# Designing a minibinder against a pyrin domain-containing protein from *Aldrovandia affinis*

Target sequence: MGKSVYDLILGALESLSANEFEKCKHTLSARWEIGFGLIENESKMAITRRIINKFREKHAIEHTAKVLRAIDLNNQAEDLEEAYARQGASSVAGMGDTGGRASDSSFRQTEGRG

Starting binder sequence: SSMKEKVFKAIKKLLKAINKGQDILEIKLKKTKSEKERKFYEMLMEIFAKIQNFGEKIYKHMKNKKKALKIIKILLKIARKFLKILLN

In silico complex, binder last:
Amino acid sequence: MGKSVYDLILGALESLSANEFEKCKHTLSARWEIGFGLIENESKMAITRRIINKFREKHAIEHTAKVLRAIDLNNQAEDLEEAYARQGASSVAGMGDTGGRASDSSFRQTEGRG
Amino acid sequence: SSMKEKVFKAIKKLLKAINKGQDILEIKLKKTKSEKERKFYEMLMEIFAKIQNFGEKIYKHMKNKKKALKIIKILLKIARKFLKILLN
Repeated sequence: MGKSVYDLILGALESLSANEFEKCKHTLSARWEIGFGLIENESKMAITRRIINKFREKHAIEHTAKVLRAIDLNNQAEDLEEAYARQGASSVAGMGDTGGRASDSSFRQTEGRG
Repeated sequence: SSMKEKVFKAIKKLLKAINKGQDILEIKLKKTKSEKERKFYEMLMEIFAKIQNFGEKIYKHMKNKKKALKIIKILLKIARKFLKILLN
């Protein structure tokens, strides 16, 4: 059973230190063109829902990864993107994927899911 | 308090209500085995998202703060009605 987009994004945010999460909220408020004060005291769970509410599934992942990279957390962004891509492969196959399908680079073309 | 402060407080209450409703929906979606119930809960999840997005747009862009407050309070009433459905 794969993780939801909510669980993936929340997991990425939960990996952040307090300082990193503060940087994340500042970046988000700037990109969303809202005052920092509106989200200043929101939890990682609340921020995750805000991202998902603003964007569709894969776009929410892309936005989160972009924000993580903007605060120099490139490994965390890559981990999130890889986790989402791996989940897509698992969802499609639903079975024991035999390495051969795993070499299918079409995972990079996951648009159109909705 | 100023009208800007009243609008700020109203949007914060709206976002809190939406977060609570979506938290409850997340739990219900994990428990439900009925596809009909799942579709219903997914629809409510989307409704909360649309209310949040519209309320945020009003907060960001509406120059008439008295009208903004009125609209955000209406959205809050709507969000609370949906929240009440989820709480029984």

All structures and effects on binding described here came from computational prediction, not from laboratory measurement.

## 1. A49N

The first variant carried A49N, in the binder's second helix. Predicted outcome: essentially no change in affinity. Ala49 had packed against target Asn53, and the new amide hydrogen-bonded to it. However, binder Gln22 and Gln52 lost their own hydrogen bonds to that residue, while the first helix gained bonds to target Arg49. These exchanges may have cancelled out. The starting design remained the parent.

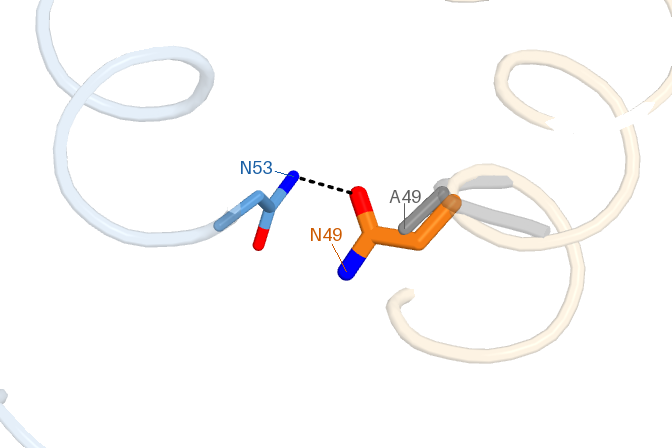
A49N beside target Asn53, with the old binder laid onto the new pose; old side chains are gray, new ones orange and target residues blue. These views use one predicted model apiece and draw its polar contacts as dashes; the discussion ignores those that don't recur across predictions.

## 2. Q52D

Consider Q52D, also in the second helix. Relative to the parent, predicted affinity was raised. Gln52 had rested against target Arg50 and Asn53, hydrogen-bonding to the latter. Aspartate instead formed a salt bridge with Arg50, suggesting that a complementary charge suited this site better than a neutral amide. This variant became the parent.

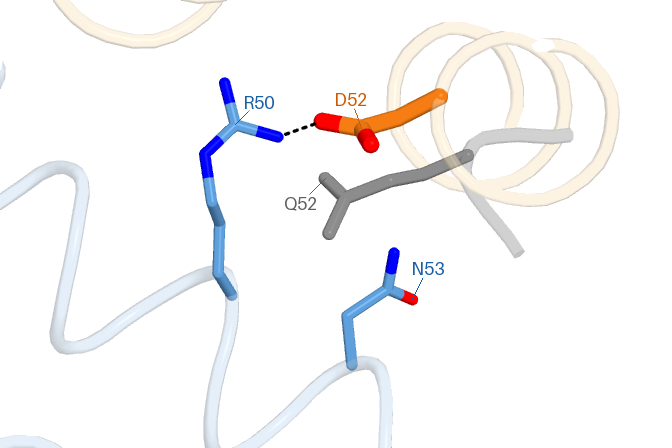
Q52D with target Arg50 and Asn53.

## 3. L15K

For binding to the target, L15K in the first helix was predicted to be detrimental. Lysine lay against target Leu38 and Arg50, as Leu15 had, but brought a positive charge close to the arginine. Repulsion was the likely cost, and leucine was retained.

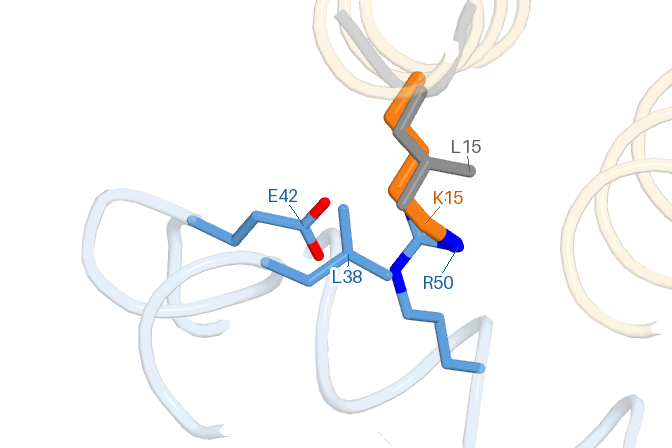
L15K with target Leu38, Glu42 and Arg50.

## 4. I11V

The next variant carried I11V. Predicted outcome: little change in affinity. Valine, one carbon smaller than isoleucine, still reached target Leu38 from the first helix. The contact apparently did not need the extra bulk, and the parent stood.

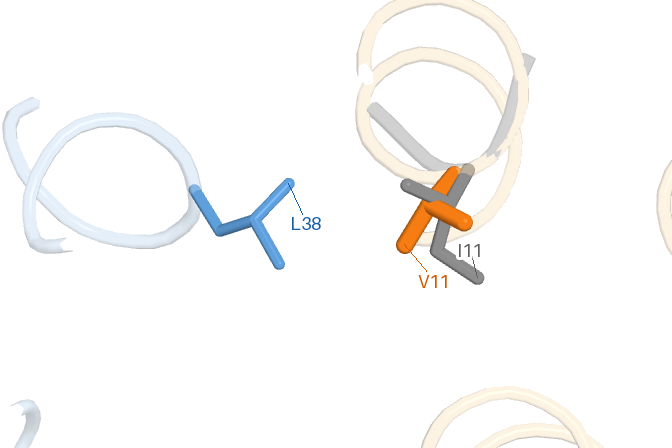
I11V beside target Leu38.

## 5. F8Y/D52Q

Consider F8Y/D52Q. Predicted affinity fell below that of the parent. Tyr8 preserved the first-helix phenylalanine's packing on target Gly37 and Leu38 and added a hydrogen bond to the Gly37 backbone. Gln52 gave up the salt bridge to target Arg50 for a hydrogen bond to target Asn53. Losing the charge pair was a plausible cause, but this comparison could not separate the substitutions. Neither was kept.

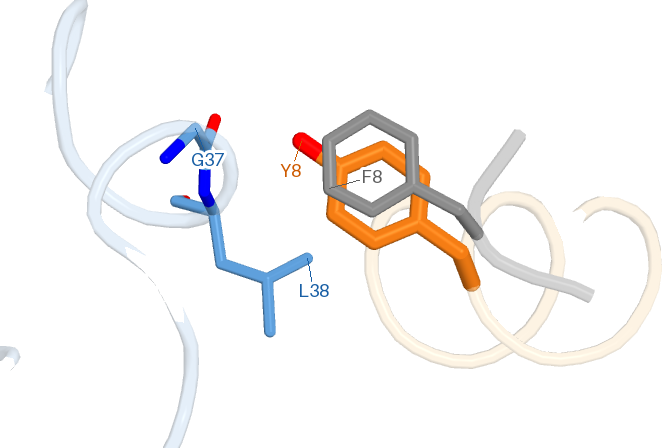
F8Y with target Gly37 and Leu38.

## 6. E56D

E56D, in the second helix, was predicted to be strongly detrimental to binding. Glu56 had both packed on target Ile34 and formed a salt bridge with target Lys54. The shorter aspartate kept the bridge but lost the packing. Charge alone therefore seemed insufficient at this position, and glutamate stayed.

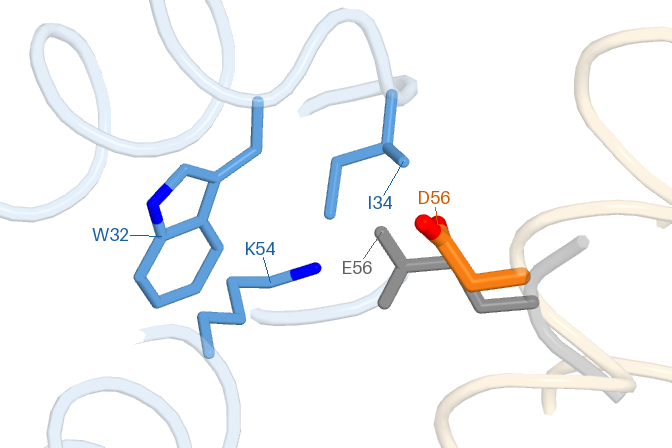
E56D with target Trp32, Ile34 and Lys54.

## 7. E56Y

This variant carried E56Y. Predicted outcome: loss of affinity. Tyrosine maintained contact with target Ile34 and hydrogen-bonded to the backbone of target Trp32, but gave up the salt bridge to Lys54. Binder Lys60 also left Ile34, although it gained a salt bridge with target Glu33. Taken with E56D, this suggested that position 56 needed both reach and negative charge. The parent was unchanged.

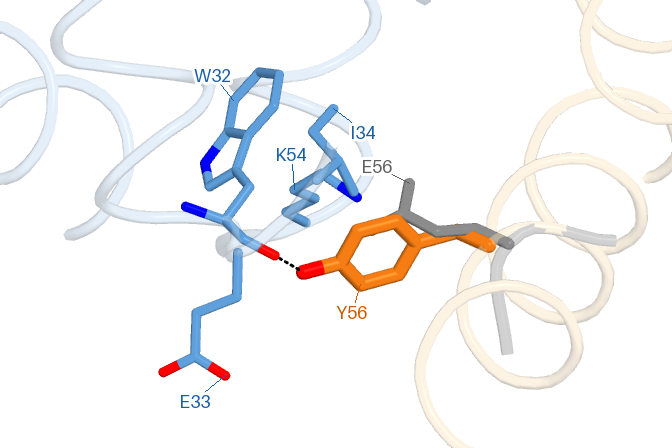
E56Y with target Trp32, Glu33, Ile34 and Lys54.

## 8. A49N

Consider A49N again, now alongside Asp52. Relative to the parent, predicted affinity rose. Asparagine made the same packing contact and backbone hydrogen bond with target Asn53 as alanine had, while binder Asn19 gained a backbone hydrogen bond to target Arg49. That bond had also appeared with I11V without benefit, so the contacts did not fully explain the gain. A substitution that had been neutral in the starting design was now carried forward.

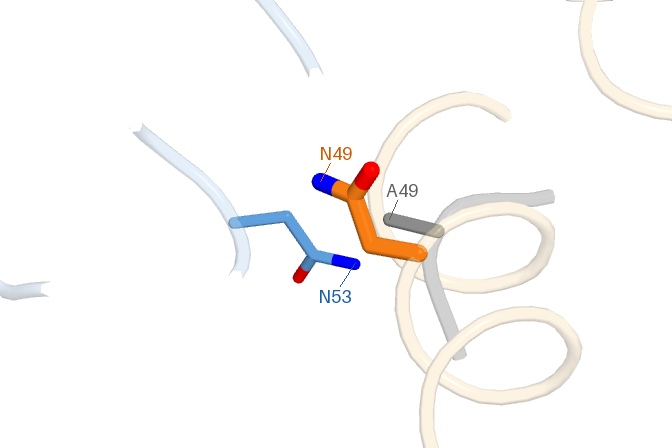
A49N beside target Asn53.

## 9. L15W/E26D

For binding, L15W/E26D was predicted to be highly detrimental. The variant could not be placed reliably on the target. In the parent's first helix, Leu15 lay against target Leu38 and Arg50, while Glu26 hydrogen-bonded to target Tyr6 and formed a salt bridge with Arg49. Tryptophan may have been too bulky, aspartate too short, or both. The pair was discarded.

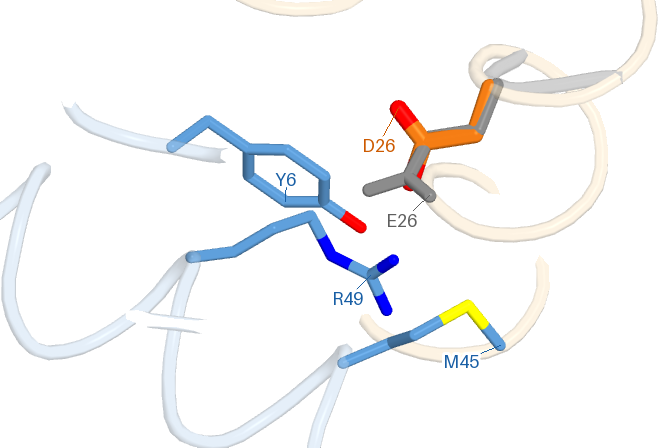
E26D near target Tyr6, Met45 and Arg49, with the variant laid onto the parent's pose.

## 10. K12M/E56Y

The variant combined K12M/E56Y. Predicted outcome: a large loss of affinity. Its position on the target was uncertain. Methionine lacked the amino group that had suited Lys12, in the first helix, to hydrogen bonding with the backbone of target Gly37. Tyrosine again removed the charge that paired with target Lys54. E56Y had been unfavorable alone, so the contribution of K12M remained unclear. Neither was adopted.

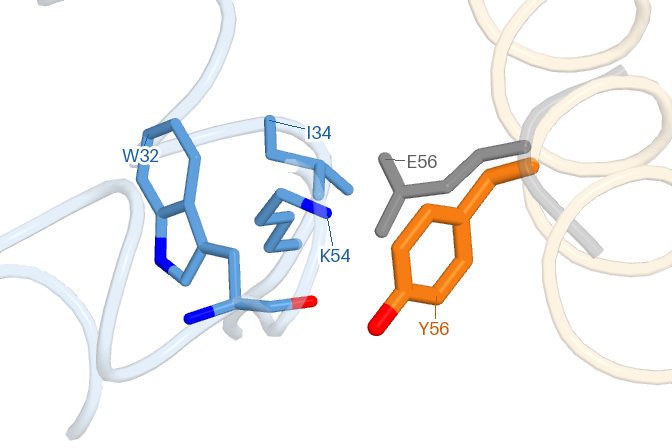
E56Y near target Trp32, Ile34 and Lys54, with the variant laid onto the parent's pose.

## 11. L15V/K60I

Consider L15V/K60I. Predicted affinity dropped far below the parent's. The smaller Val15 only grazed target Leu38, Glu42 and Arg50, and binder Phe8 lost its hold on Leu38. In the second helix, Ile60 still touched target Ile34, but lacked lysine's contact with Glu33 and its hydrogen bond to the Trp32 backbone. Either set of losses could have mattered, and the parent was retained.

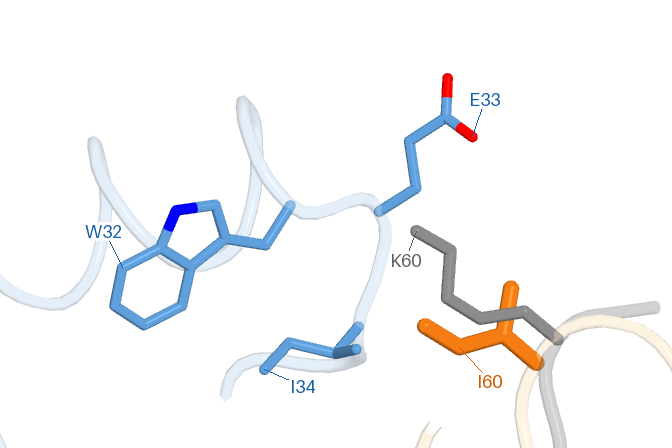
K60I with target Trp32, Glu33 and Ile34.

## 12. N19L/D23T

N19L/D23T, both in the first helix, was predicted to be very harmful to binding. Asn19 had hydrogen-bonded to target Glu42 and Arg50 and made a backbone hydrogen bond with Arg49; leucine merely packed on target Ala46 and Arg49. Asp23 had formed a salt bridge with Arg49, whereas threonine found no stable partner. This charged patch appeared to favor the original polar network, and both substitutions were dropped.

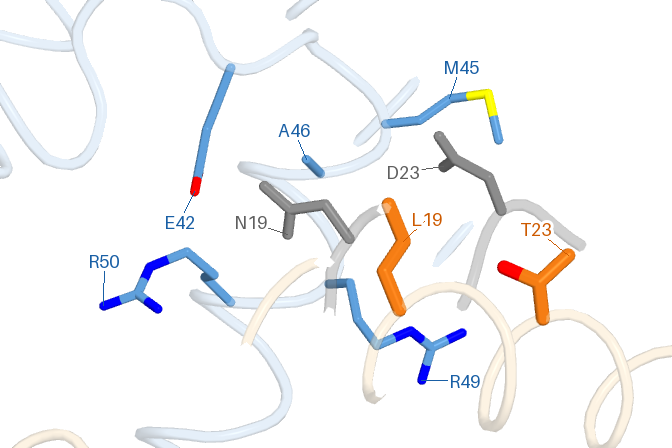
N19L/D23T with target Glu42, Met45, Ala46, Arg49 and Arg50.

## 13. E26W/D52H

This variant carried E26W/D52H. Predicted outcome: a steep loss of affinity. Trp26 packed on target Tyr6 and Met45, but lost glutamate's hydrogen bond to Tyr6 and salt bridge to Arg49. His52 touched target Arg50 without the former charge pairing. Although binder Glu56 picked up a bridge to Arg50, ring packing seemed a poor replacement for the acids. Their separate costs were unresolved, and the parent stood.

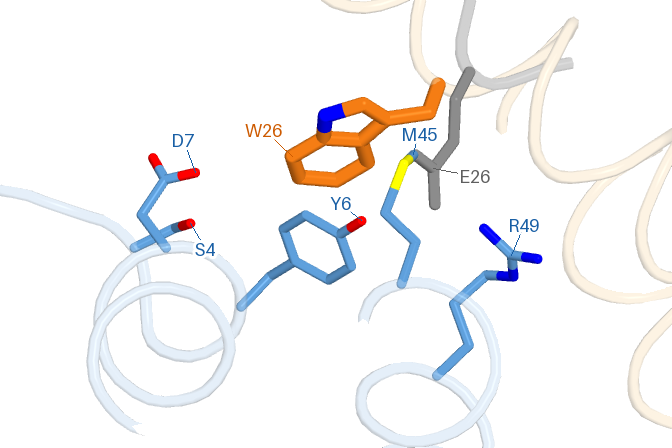
E26W with target Ser4, Tyr6, Asp7, Met45 and Arg49.

## 14. E46D

Consider E46D, in the second helix. Predicted affinity was neither appreciably raised nor lowered. Neither acid made a lasting contact with the target, which probably explained why the shortening that was costly at position 56 was tolerated here. Glu46 was retained.

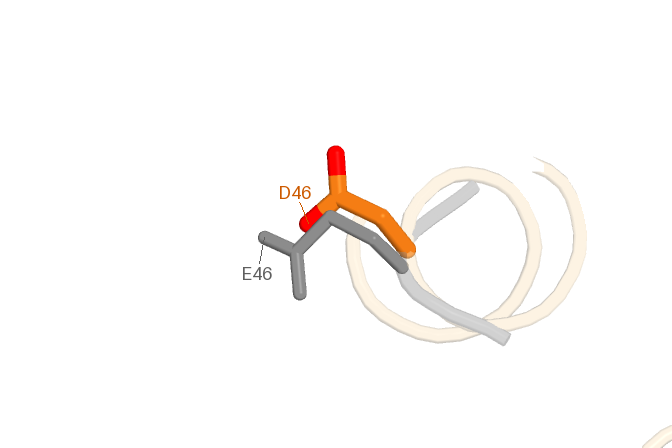
E46D, with no target residue close enough to be drawn.

## 15. D23V

For binding to the target, D23V was predicted to be severely detrimental. Valine exchanged the salt bridge with target Arg49 for packing on target Met45. Nearby, binder Asn19 lost its hydrogen bonds to target Glu42 and Arg49, and binder Lys12 lost its bond to target Gly37. Asp23 thus appeared to support a wider network along the first helix, and it was kept.

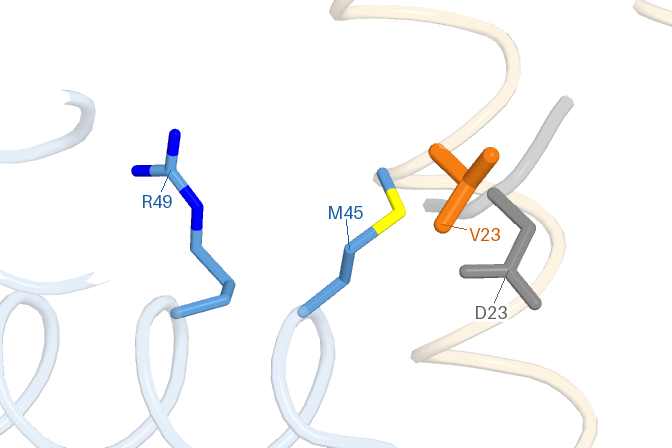
D23V with target Met45 and Arg49.

## 16. I11Q/K57Y

The variant combined I11Q/K57Y. Predicted outcome: gain of affinity. Gln11 packed on target Leu38, as isoleucine had. Position 57, in the second helix, had no persistent target contact as either lysine or tyrosine. The contacts therefore offered no explanation, and neither substitution could be credited alone. Both entered the new parent.

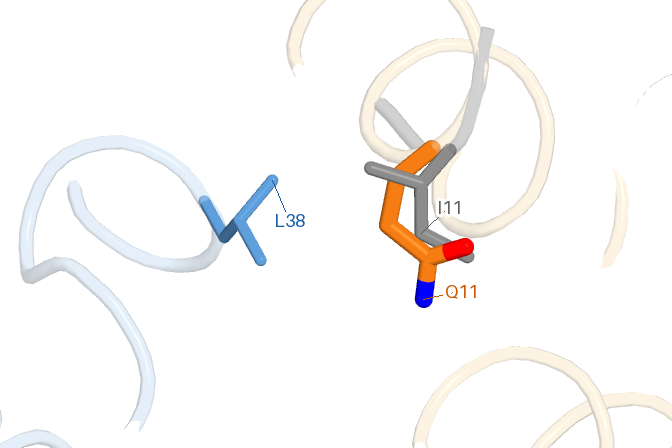
I11Q beside target Leu38.

## 17. N19D/E26R

Consider N19D/E26R. Relative to the parent, predicted affinity was sharply lowered. No dependable binding pose emerged. Judging from the parent's structure, Asp19 would have placed a negative charge beside target Glu42, and Arg26 a positive charge beside target Arg49. Either repulsion could have disrupted the interface, and the pair was rejected.

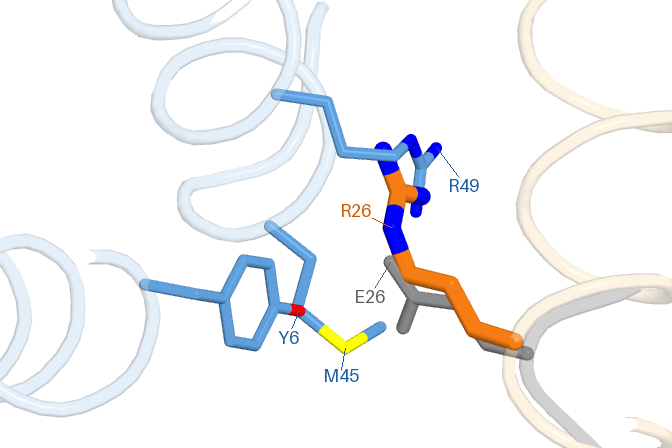
E26R near target Tyr6, Met45 and Arg49, with the variant laid onto the parent's pose.

## 18. D52Q

The reversion D52Q was predicted to be detrimental to binding. Glutamine packed on target Arg50 and hydrogen-bonded to target Asn53, but the salt bridge disappeared, along with the hydrogen bond from binder Asn19 to Arg50. This single substitution supported the value of a negative charge at position 52, so aspartate stayed.

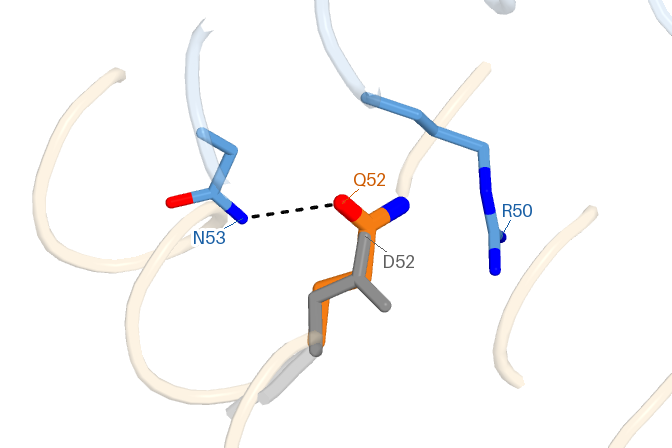
D52Q with target Arg50 and Asn53.

## 19. E56Y

This variant introduced E56Y into the current parent. Predicted outcome: a large loss of affinity. Tyrosine packed on target Ile34 and Arg50 and hydrogen-bonded to the arginine. As before, however, the salt bridge to target Lys54 was lost, and binder Lys60 no longer touched Ile34. The new contacts apparently could not compensate, and glutamate was retained.

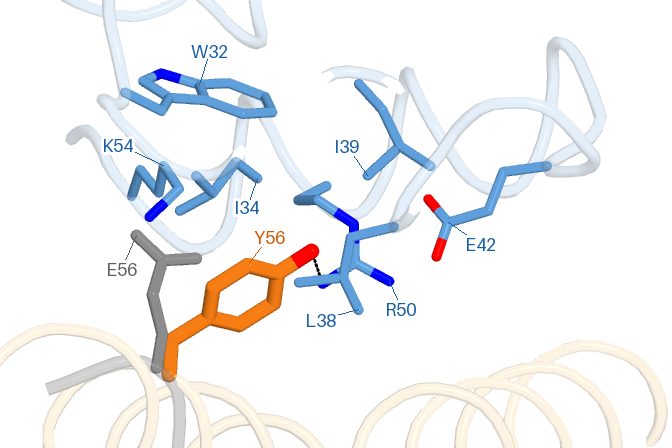
E56Y with target Trp32, Ile34, Leu38, Ile39, Glu42, Arg50 and Lys54.

## The resulting design

The best design carried I11Q/A49N/Q52D/K57Y. Its interface was modelled with confidence, and its predicted binding was far better than that of the starting design.

Final binder sequence: SSMKEKVFKAQKKLLKAINKGQDILEIKLKKTKSEKERKFYEMLMEIFNKIDNFGEYIYKHMKNKKKALKIIKILLKIARKFLKILLN

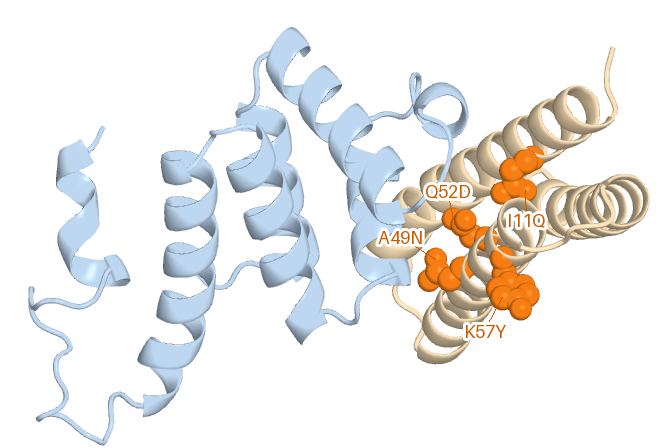
The final complex, with the target pale blue, the binder pale orange and side chains that differ from the start shown as orange spheres.

## What this target wants from a binder

The predictions favored acidic side chains facing the target's basic residues. Binder Asp23 and Glu26 paired with target Arg49, Asp52 with Arg50, and Glu56 with Lys54. Single substitutions supported the acids at positions 23, 52 and 56, with position 56 also appearing to need glutamate's length to reach target Ile34. Evidence for Glu26, and for the neutral Asn19 linking target Glu42 and Arg50, came only from paired substitutions.

Around target Leu38, the favored design packed Phe8, Gln11, Leu15 and Tyr59. Leucine fared best among the residues tried at position 15, whereas position 11 was more permissive. Binder Lys12 and Lys60 hydrogen-bonded to the target backbone at Gly37 and Trp32, respectively. Binder Asn49, against target Asn53, helped only once Asp52 was present.

The predictions argued against placing positive charge beside the target's arginines, shortening Glu56, or trading salt bridges for hydrophobic packing or neutral hydrogen bonds.